A tryptophan in a loop of a PRC-barrel domain-containing protein from Nitrolancea hollandica Lb is the landmark of the site that this nanobody is designed to cover. All structures and binding effects described here are inferred by computation, not observed in experiments.

Target sequence: MTPPELLMMARIRAGMDVCDSEGVKIGTVEKIYTAADYGVPPPRFAPVVVEPYLRVDSDGKQLFIPFGAISDVTDDCVVLTVIRDRIGEQWWDQKPSFLKG

Starting nanobody: EVQLVESGGGLVQTGDSLRLSCAASGSISAGYHVAWFRQAPGKQRELVARVDSYGLPDYADFAKVRFTISRDTAKQTVYLQMSSLRPEDTAVYYCAVNIDGRNYWGQGTQVTVSS

The predicted pose of the binder on its target:
Amino acid sequence: MTPPELLMMARIRAGMDVCDSEGVKIGTVEKIYTAADYGVPPPRFAPVVVEPYLRVDSDGKQLFIPFGAISDVTDDCVVLTVIRDRIGEQWWDQKPSFLKG
Amino acid sequence: EVQLVESGGGLVQTGDSLRLSCAASGSISAGYHVAWFRQAPGKQRELVARVDSYGLPDYADFAKVRFTISRDTAKQTVYLQMSSLRPEDTAVYYCAVNIDGRNYWGQGTQVTVSS
Repeated sequence: MTPPELLMMARIRAGMDVCDSEGVKIGTVEKIYTAADYGVPPPRFAPVVVEPYLRVDSDGKQLFIPFGAISDVTDDCVVLTVIRDRIGEQWWDQKPSFLKG
Repeated sequence: EVQLVESGGGLVQTGDSLRLSCAASGSISAGYHVAWFRQAPGKQRELVARVDSYGLPDYADFAKVRFTISRDTAKQTVYLQMSSLRPEDTAVYYCAVNIDGRNYWGQGTQVTVSS
């Protein structure tokens, strides 16, 4: 990640709203997964660059959203790259096996 | 505009290995997520393996030990190496790519594992 991306991501907090690319709220940040929250892949696949993830509560369902799907972080919202109608097509409803907790 | 073509399926015996390939035609330089799904007769389609834009693989529990997903970005090709195949692995295997939030699916390739 570049330094501007690191600064943007450092602003994300549990409890923040998550919005689609048009600014419509779709959920709330429950947890931020960092490198400390990852299991180690088998050695023959190492080294692995780890991408941070959000766990987001969306109407009682959990979504696991990679930081690469974040276009902006404002004072009020974590903004996604996709509109709400495409959220179901992102496979975010399946927790990646490498995440702990 | 992206077209996906799976290949490498067929009839094999229990314990055999098989490598599936998924070649993309057209531009997918921004396509970050690739996956293999499978669907056995009378069952719902299920995730087998996926690779995100950072190259980190994620596997279903049944695939973690026996299957390996990989990609060759220069060839725009995704592979699923399957080993120690079992009759319960019999299914149509589908390649999928998520590009800019949209899913593109291949036609599927049949894998049949005889006892």

Numbering runs sequentially along each chain, without an antibody scheme. That tryptophan, the target's Trp91, is surrounded by the binder's His33, Ala35, Phe37, Ala96, Asn98 and Asn103. CDR3 meets the target's helical Arg86, Glu89 and Gln90, while CDR2 reaches Glu51 and the loop from Gln94 to Phe98. All edits are to the binder, and each mutant is compared with its parent, the best design so far.

What does D58L do in CDR2, where Asp58 rests against the target's Pro96 and hydrogen-bonds to the backbone and side chain of Ser97? The mutant is expected to be a weaker binder. It cannot be placed reliably on the target, but leucine's inability to make those hydrogen bonds is a plausible cause.

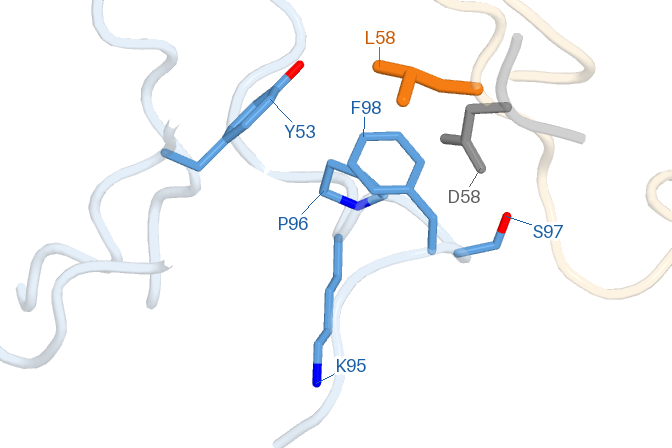
D58L is shown near the target's Pro96, Ser97 and Phe98, with the old side chain gray, the new one orange and target residues blue. In every panel, a dashed line is a polar contact in that particular model; a bond that most other predictions lack is treated as absent in the text.

How do D58E and R102H fare together? Asp58 holds the target's Ser97, and Arg102 in CDR3 lies against the target's like-charged Arg86. The pair is computed to be unfavorable, and the binding geometry is uncertain. Glutamate keeps the charge but may be too long for Ser97, although the histidine could also be responsible.

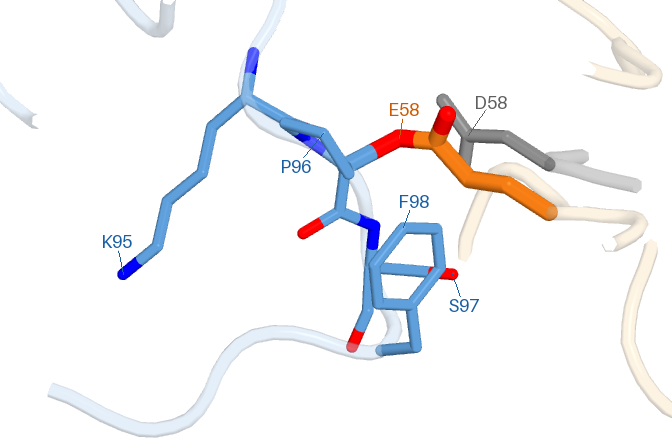
D58E is shown with the target's Lys95, Pro96, Ser97 and Phe98.

What follows from N103F, given that Asn103 in CDR3 hydrogen-bonds to the backbone of the target's Glu89 and touches Glu89 and Trp91? A weaker binder is expected. No dependable arrangement emerges, perhaps because the ring is bulky and cannot supply that hydrogen bond.

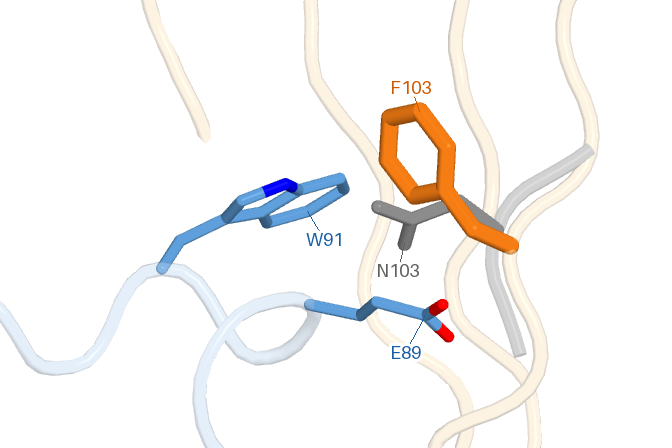
N103F is laid onto the parent's pose beside the target's Glu89 and Trp91.

What about V34K with D52H? Val34 in CDR1 grazes the target's Trp91, while Asp52 in CDR2 hydrogen-bonds to the target's Tyr53 and sits near the like-charged Glu51. Predicted binding is essentially unchanged, so the parent stays. Lys34 finds no lasting partner, and His52 hydrogen-bonds to Glu51 and leans on Pro66. Relief of the repulsion may be offset by losing the Tyr53 bond or by the lysine.

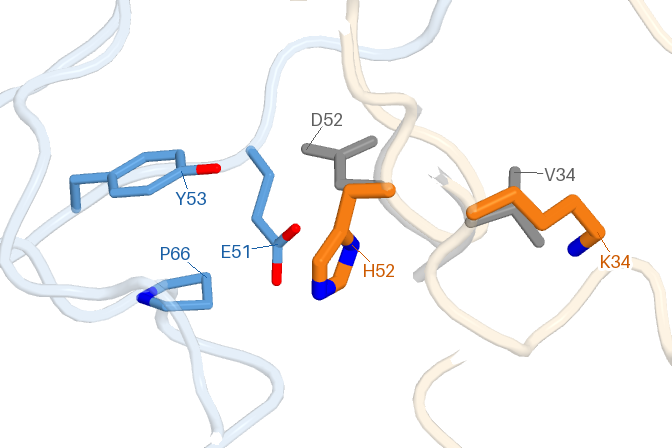
The D52H and V34K mutant is shown with the target's Glu51, Tyr53 and Pro66.

How does CDR1 respond to H33R and V34A, where His33 lies against the target's Trp91 and Val34 only brushes it? This mutant is expected to be a much stronger binder and becomes the parent. Arg33 rests on the target's Gln90 and hydrogen-bonds to its backbone and side chain, while Ala34 remains marginal. The backbone of the binder's Asn103 gains a bond to Glu89, and Asp52 loses its bond to Tyr53. Arginine's reach and hydrogen-bond donors probably matter, though neither edit is tested alone.

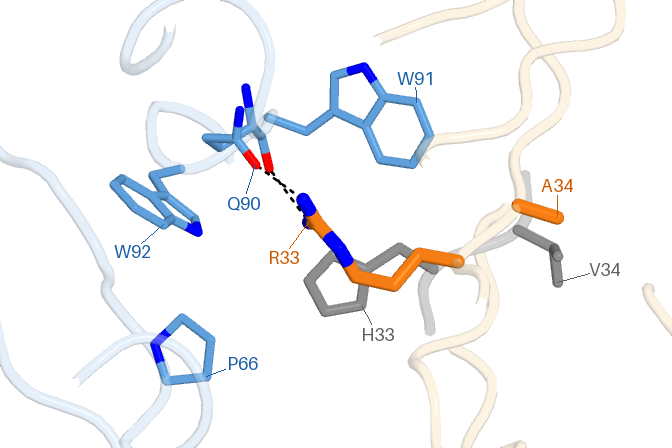
H33R and V34A are shown with the target's Pro66, Gln90, Trp91 and Trp92.

What happens with D58G and N103D, which replace residues hydrogen-bonded to the target's Ser97 and Glu89, respectively? The combination is computed to be strongly unfavorable, and no trustworthy complex results. Glycine has no side chain to offer Ser97, and aspartate would bring negative charge toward Glu89, so either could contribute.

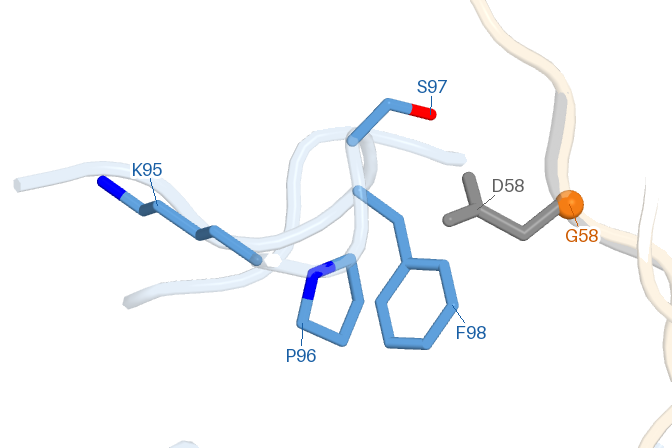
D58G is overlaid on the parent's pose near the target's Pro96, Ser97 and Phe98.

What comes of S29F plus G101F? Ser29 in CDR1 has no persistent target contact, and Gly101 in CDR3 hydrogen-bonds through its backbone to the target's Gln90. The mutant is expected to bind about as well as the parent, which is retained. Phe29 stays clear of the target. Phe101 keeps the backbone bond and settles against Ala69, Thr81, Val82 and Gln90, but the bond from the binder's Asn103 backbone to Glu89 disappears.

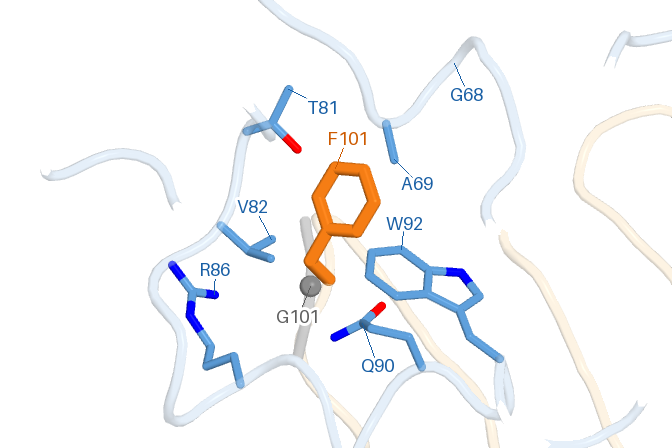
G101F is shown among the target's Ala69, Thr81, Val82 and Gln90.

And G101F alone, replacing only the glycine whose backbone meets the target's Gln90? It is computed to be neutral and is not kept. The ring covers the same largely nonpolar patch and also reaches Trp92, while Asn103 again loses its backbone bond to Glu89. That loss may cancel the added packing.

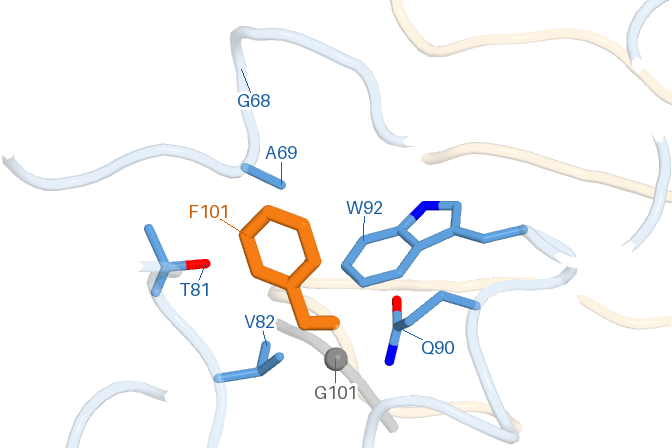
G101F is shown with the target's Ala69, Thr81, Val82, Gln90 and Trp92.

What do L56I and D58N do in CDR2, where Leu56 touches the target's Phe98 and Asp58 bonds to Ser97? The result is expected to be a far weaker binder. Ile56 still meets Phe98, and Asn58 rests on Pro96 and Ser97 without the hydrogen bonds. This suggests that aspartate's shape is not enough without its carboxylate, although the isoleucine's share is unknown.

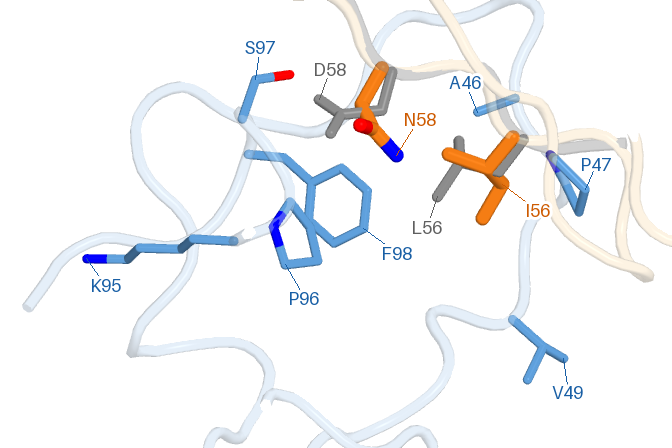
D58N and L56I are shown with the target's Val49, Pro96, Ser97 and Phe98.

How does Y59G combine with N103D? Tyr59 in CDR2 skims the target's Ser97, and Asn103 hydrogen-bonds to Glu89 and touches Trp91. Together they are computed to be unfavorable. Gly59 gains a backbone bond to Ser97. Asp103 keeps its own backbone bond to Glu89, but loses the bond to that residue's backbone and the contact with Trp91. Repulsion from Glu89 is a likely cost, and a more flexible CDR2 may be another.

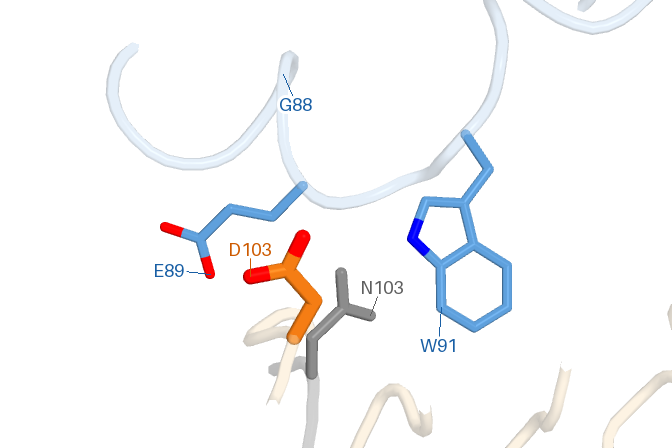
N103D is shown beside the target's Gly88, Glu89 and Trp91.

What is the effect of N98F in CDR3, where Asn98 hydrogen-bonds to the backbone of the target's Glu89 and lies against Trp91? This single edit is computed to be highly unfavorable. The mutant's placement is uncertain, but the ring presumably crowds Trp91 while giving up the polar link.

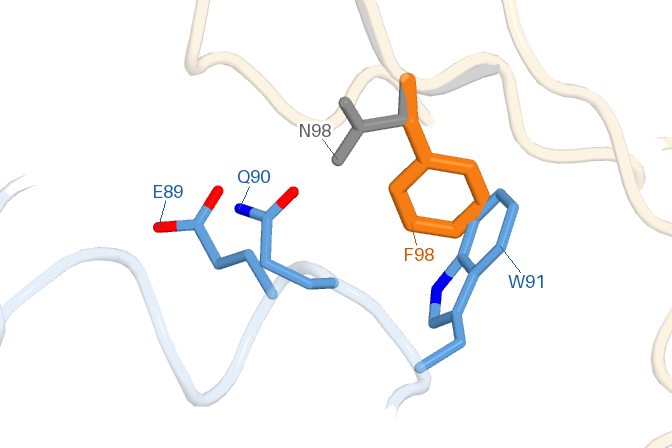
N98F is superimposed on the parent's pose by the target's Glu89, Gln90 and Trp91.

What does N103S make of the position where asparagine bonds to the target's Glu89 and presses on Glu89 and Trp91? The mutant is expected to be a stronger binder, and it takes over as parent. Ser103 preserves the hydrogen bonding to Glu89 while shedding the packing. A small, uncharged polar group may fit with less strain, which agrees with the poorer predictions for mutants carrying phenylalanine or aspartate here.

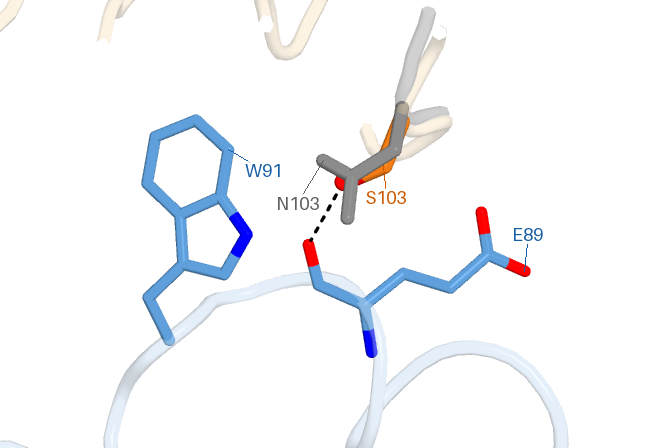
N103S is shown next to the target's Glu89 and Trp91.

How does D58W fare in place of the aspartate that touches the target's Pro96 and bonds to Ser97? A much weaker binder is expected. Trp58 spreads over the target's Gln94, Lys95, Pro96 and Phe98 but makes no bond to Ser97. The binder's Arg50 also leaves Gln94 for the target's Tyr53 and Trp91. Broader contact apparently cannot replace the lost hydrogen bonds.

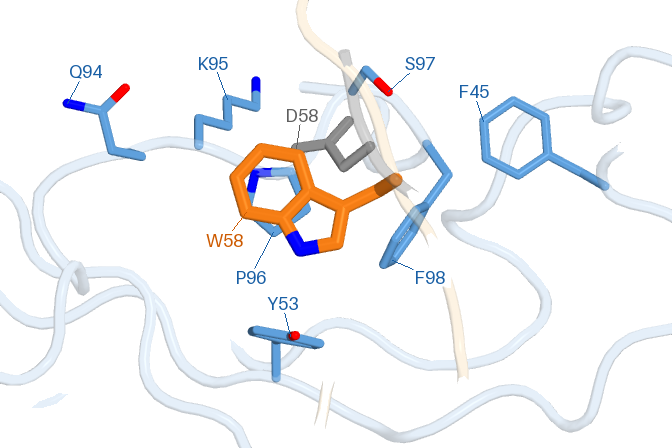
D58W is shown with the target's Tyr53 and the stretch from Gln94 to Phe98.

What about R33Y and Y59H, where Arg33 hydrogen-bonds to the target's Gln90 and Tyr59 lightly touches Ser97? These edits are computed to be unfavorable. Tyr33 makes only glancing contact with Glu51, Pro66 and Trp91, and His59 remains peripheral. Losing the Gln90 bonds is the likelier explanation, though the edits are not separated.

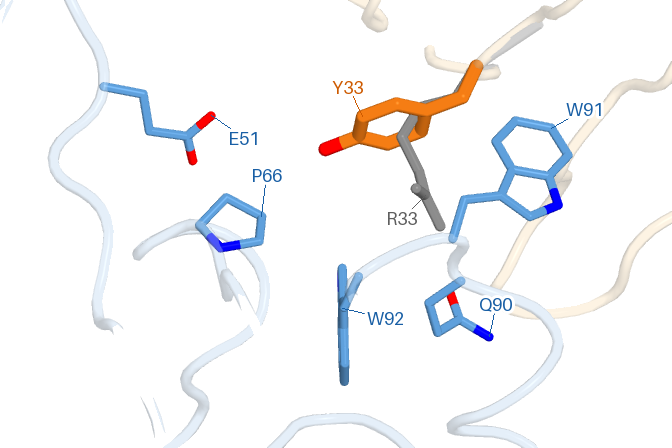
R33Y is shown with the target's Glu51, Pro66, Gln90 and Trp91.

What happens when S53K accompanies G101F? The binder's Ser53 in CDR2 has no regular partner, and Gly101 bonds through its backbone to the target's Gln90. Expected to be a stronger binder, this mutant becomes the parent. Phe101 keeps that bond and lies against Ala69, Val82 and Gln90. Lys53 just reaches Glu51 and Gly68, and the binder's Tyr54 gains contact with Val49.

Lysine may help through attraction to Glu51. The ring may also pay off now, since Ser103 retains the backbone bond that Asn103 lost. G101F alone was neutral in an earlier parent, but neither edit is isolated in this one.

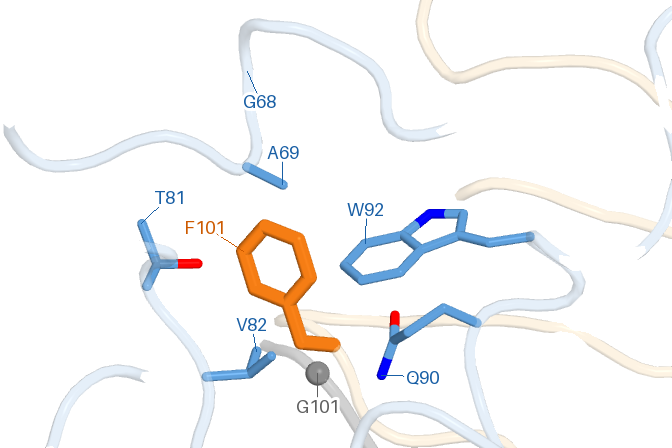
G101F is shown against the target's Gly68, Ala69, Val82 and Gln90.

How do R33K and K53E fare, with Arg33 bonded to the target's Gln90 and Lys53 at the edge of Glu51 and Gly68? The mutant is expected to be a weaker binder. Lys33 merely brushes Trp91, and Glu53 has no stable contact. The binder's Tyr54 slips off Glu51, though Ser103 gains a bond to Trp91. Lysine seems unable to reproduce arginine's hydrogen bonding, and glutamate may be repelled by Glu51.

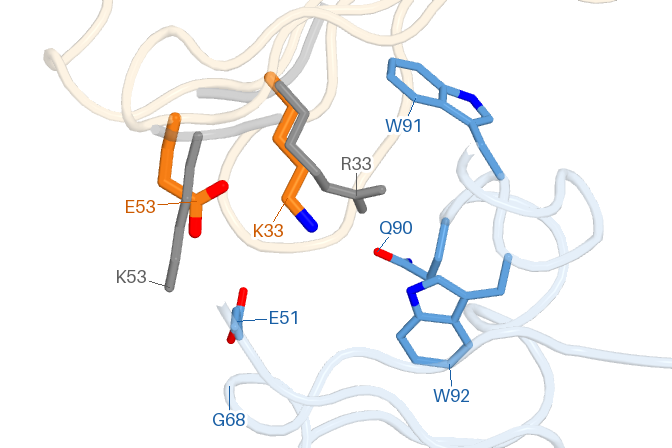
R33K and K53E are shown with the target's Glu51, Gly68, Gln90 and Trp91.

The best design overall carries H33R, V34A, S53K, G101F and N103S. Its interface is modelled with confidence, and it is expected to be a much stronger binder than the starting nanobody.

Final nanobody: EVQLVESGGGLVQTGDSLRLSCAASGSISAGYRAAWFRQAPGKQRELVARVDKYGLPDYADFAKVRFTISRDTAKQTVYLQMSSLRPEDTAVYYCAVNIDFRSYWGQGTQVTVSS

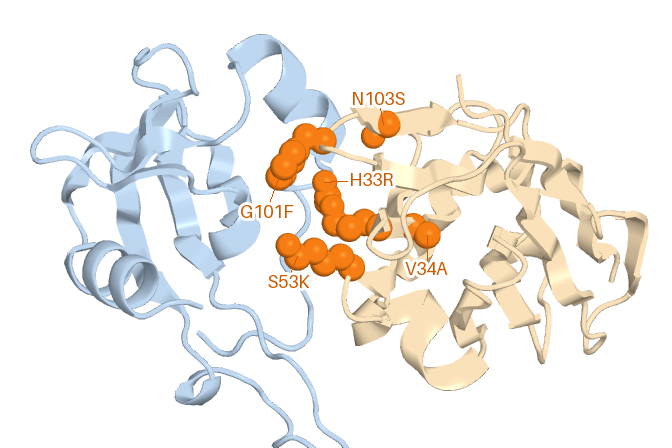
The final complex shows the target in pale blue and the binder in pale orange, with side chains that differ from the start as orange spheres.

For this target, the predictions favor nonpolar packing around Trp91, supplied by the binder's Ala35, Phe37 and Ala96, flanked by well-placed hydrogen bonds. On one side, they favor arginine at binder position 33 for the target's Gln90, and asparagine at 98 and serine at 103 for Glu89. On the other, they favor aspartate at 58 for Ser97, with Arg50 holding the backbone of Trp91 and Gln94. Phenylalanine at 101, over the target's Ala69 and Val82, is favored in combination with lysine at 53, near Glu51.

The predictions argue against replacing Asp58, even with close relatives, and against bulky rings at binder positions 98 and 103. More tentatively, since the evidence comes from paired edits, they discourage giving up Arg33 or adding negative charge at 53 or 103, near the target's glutamates.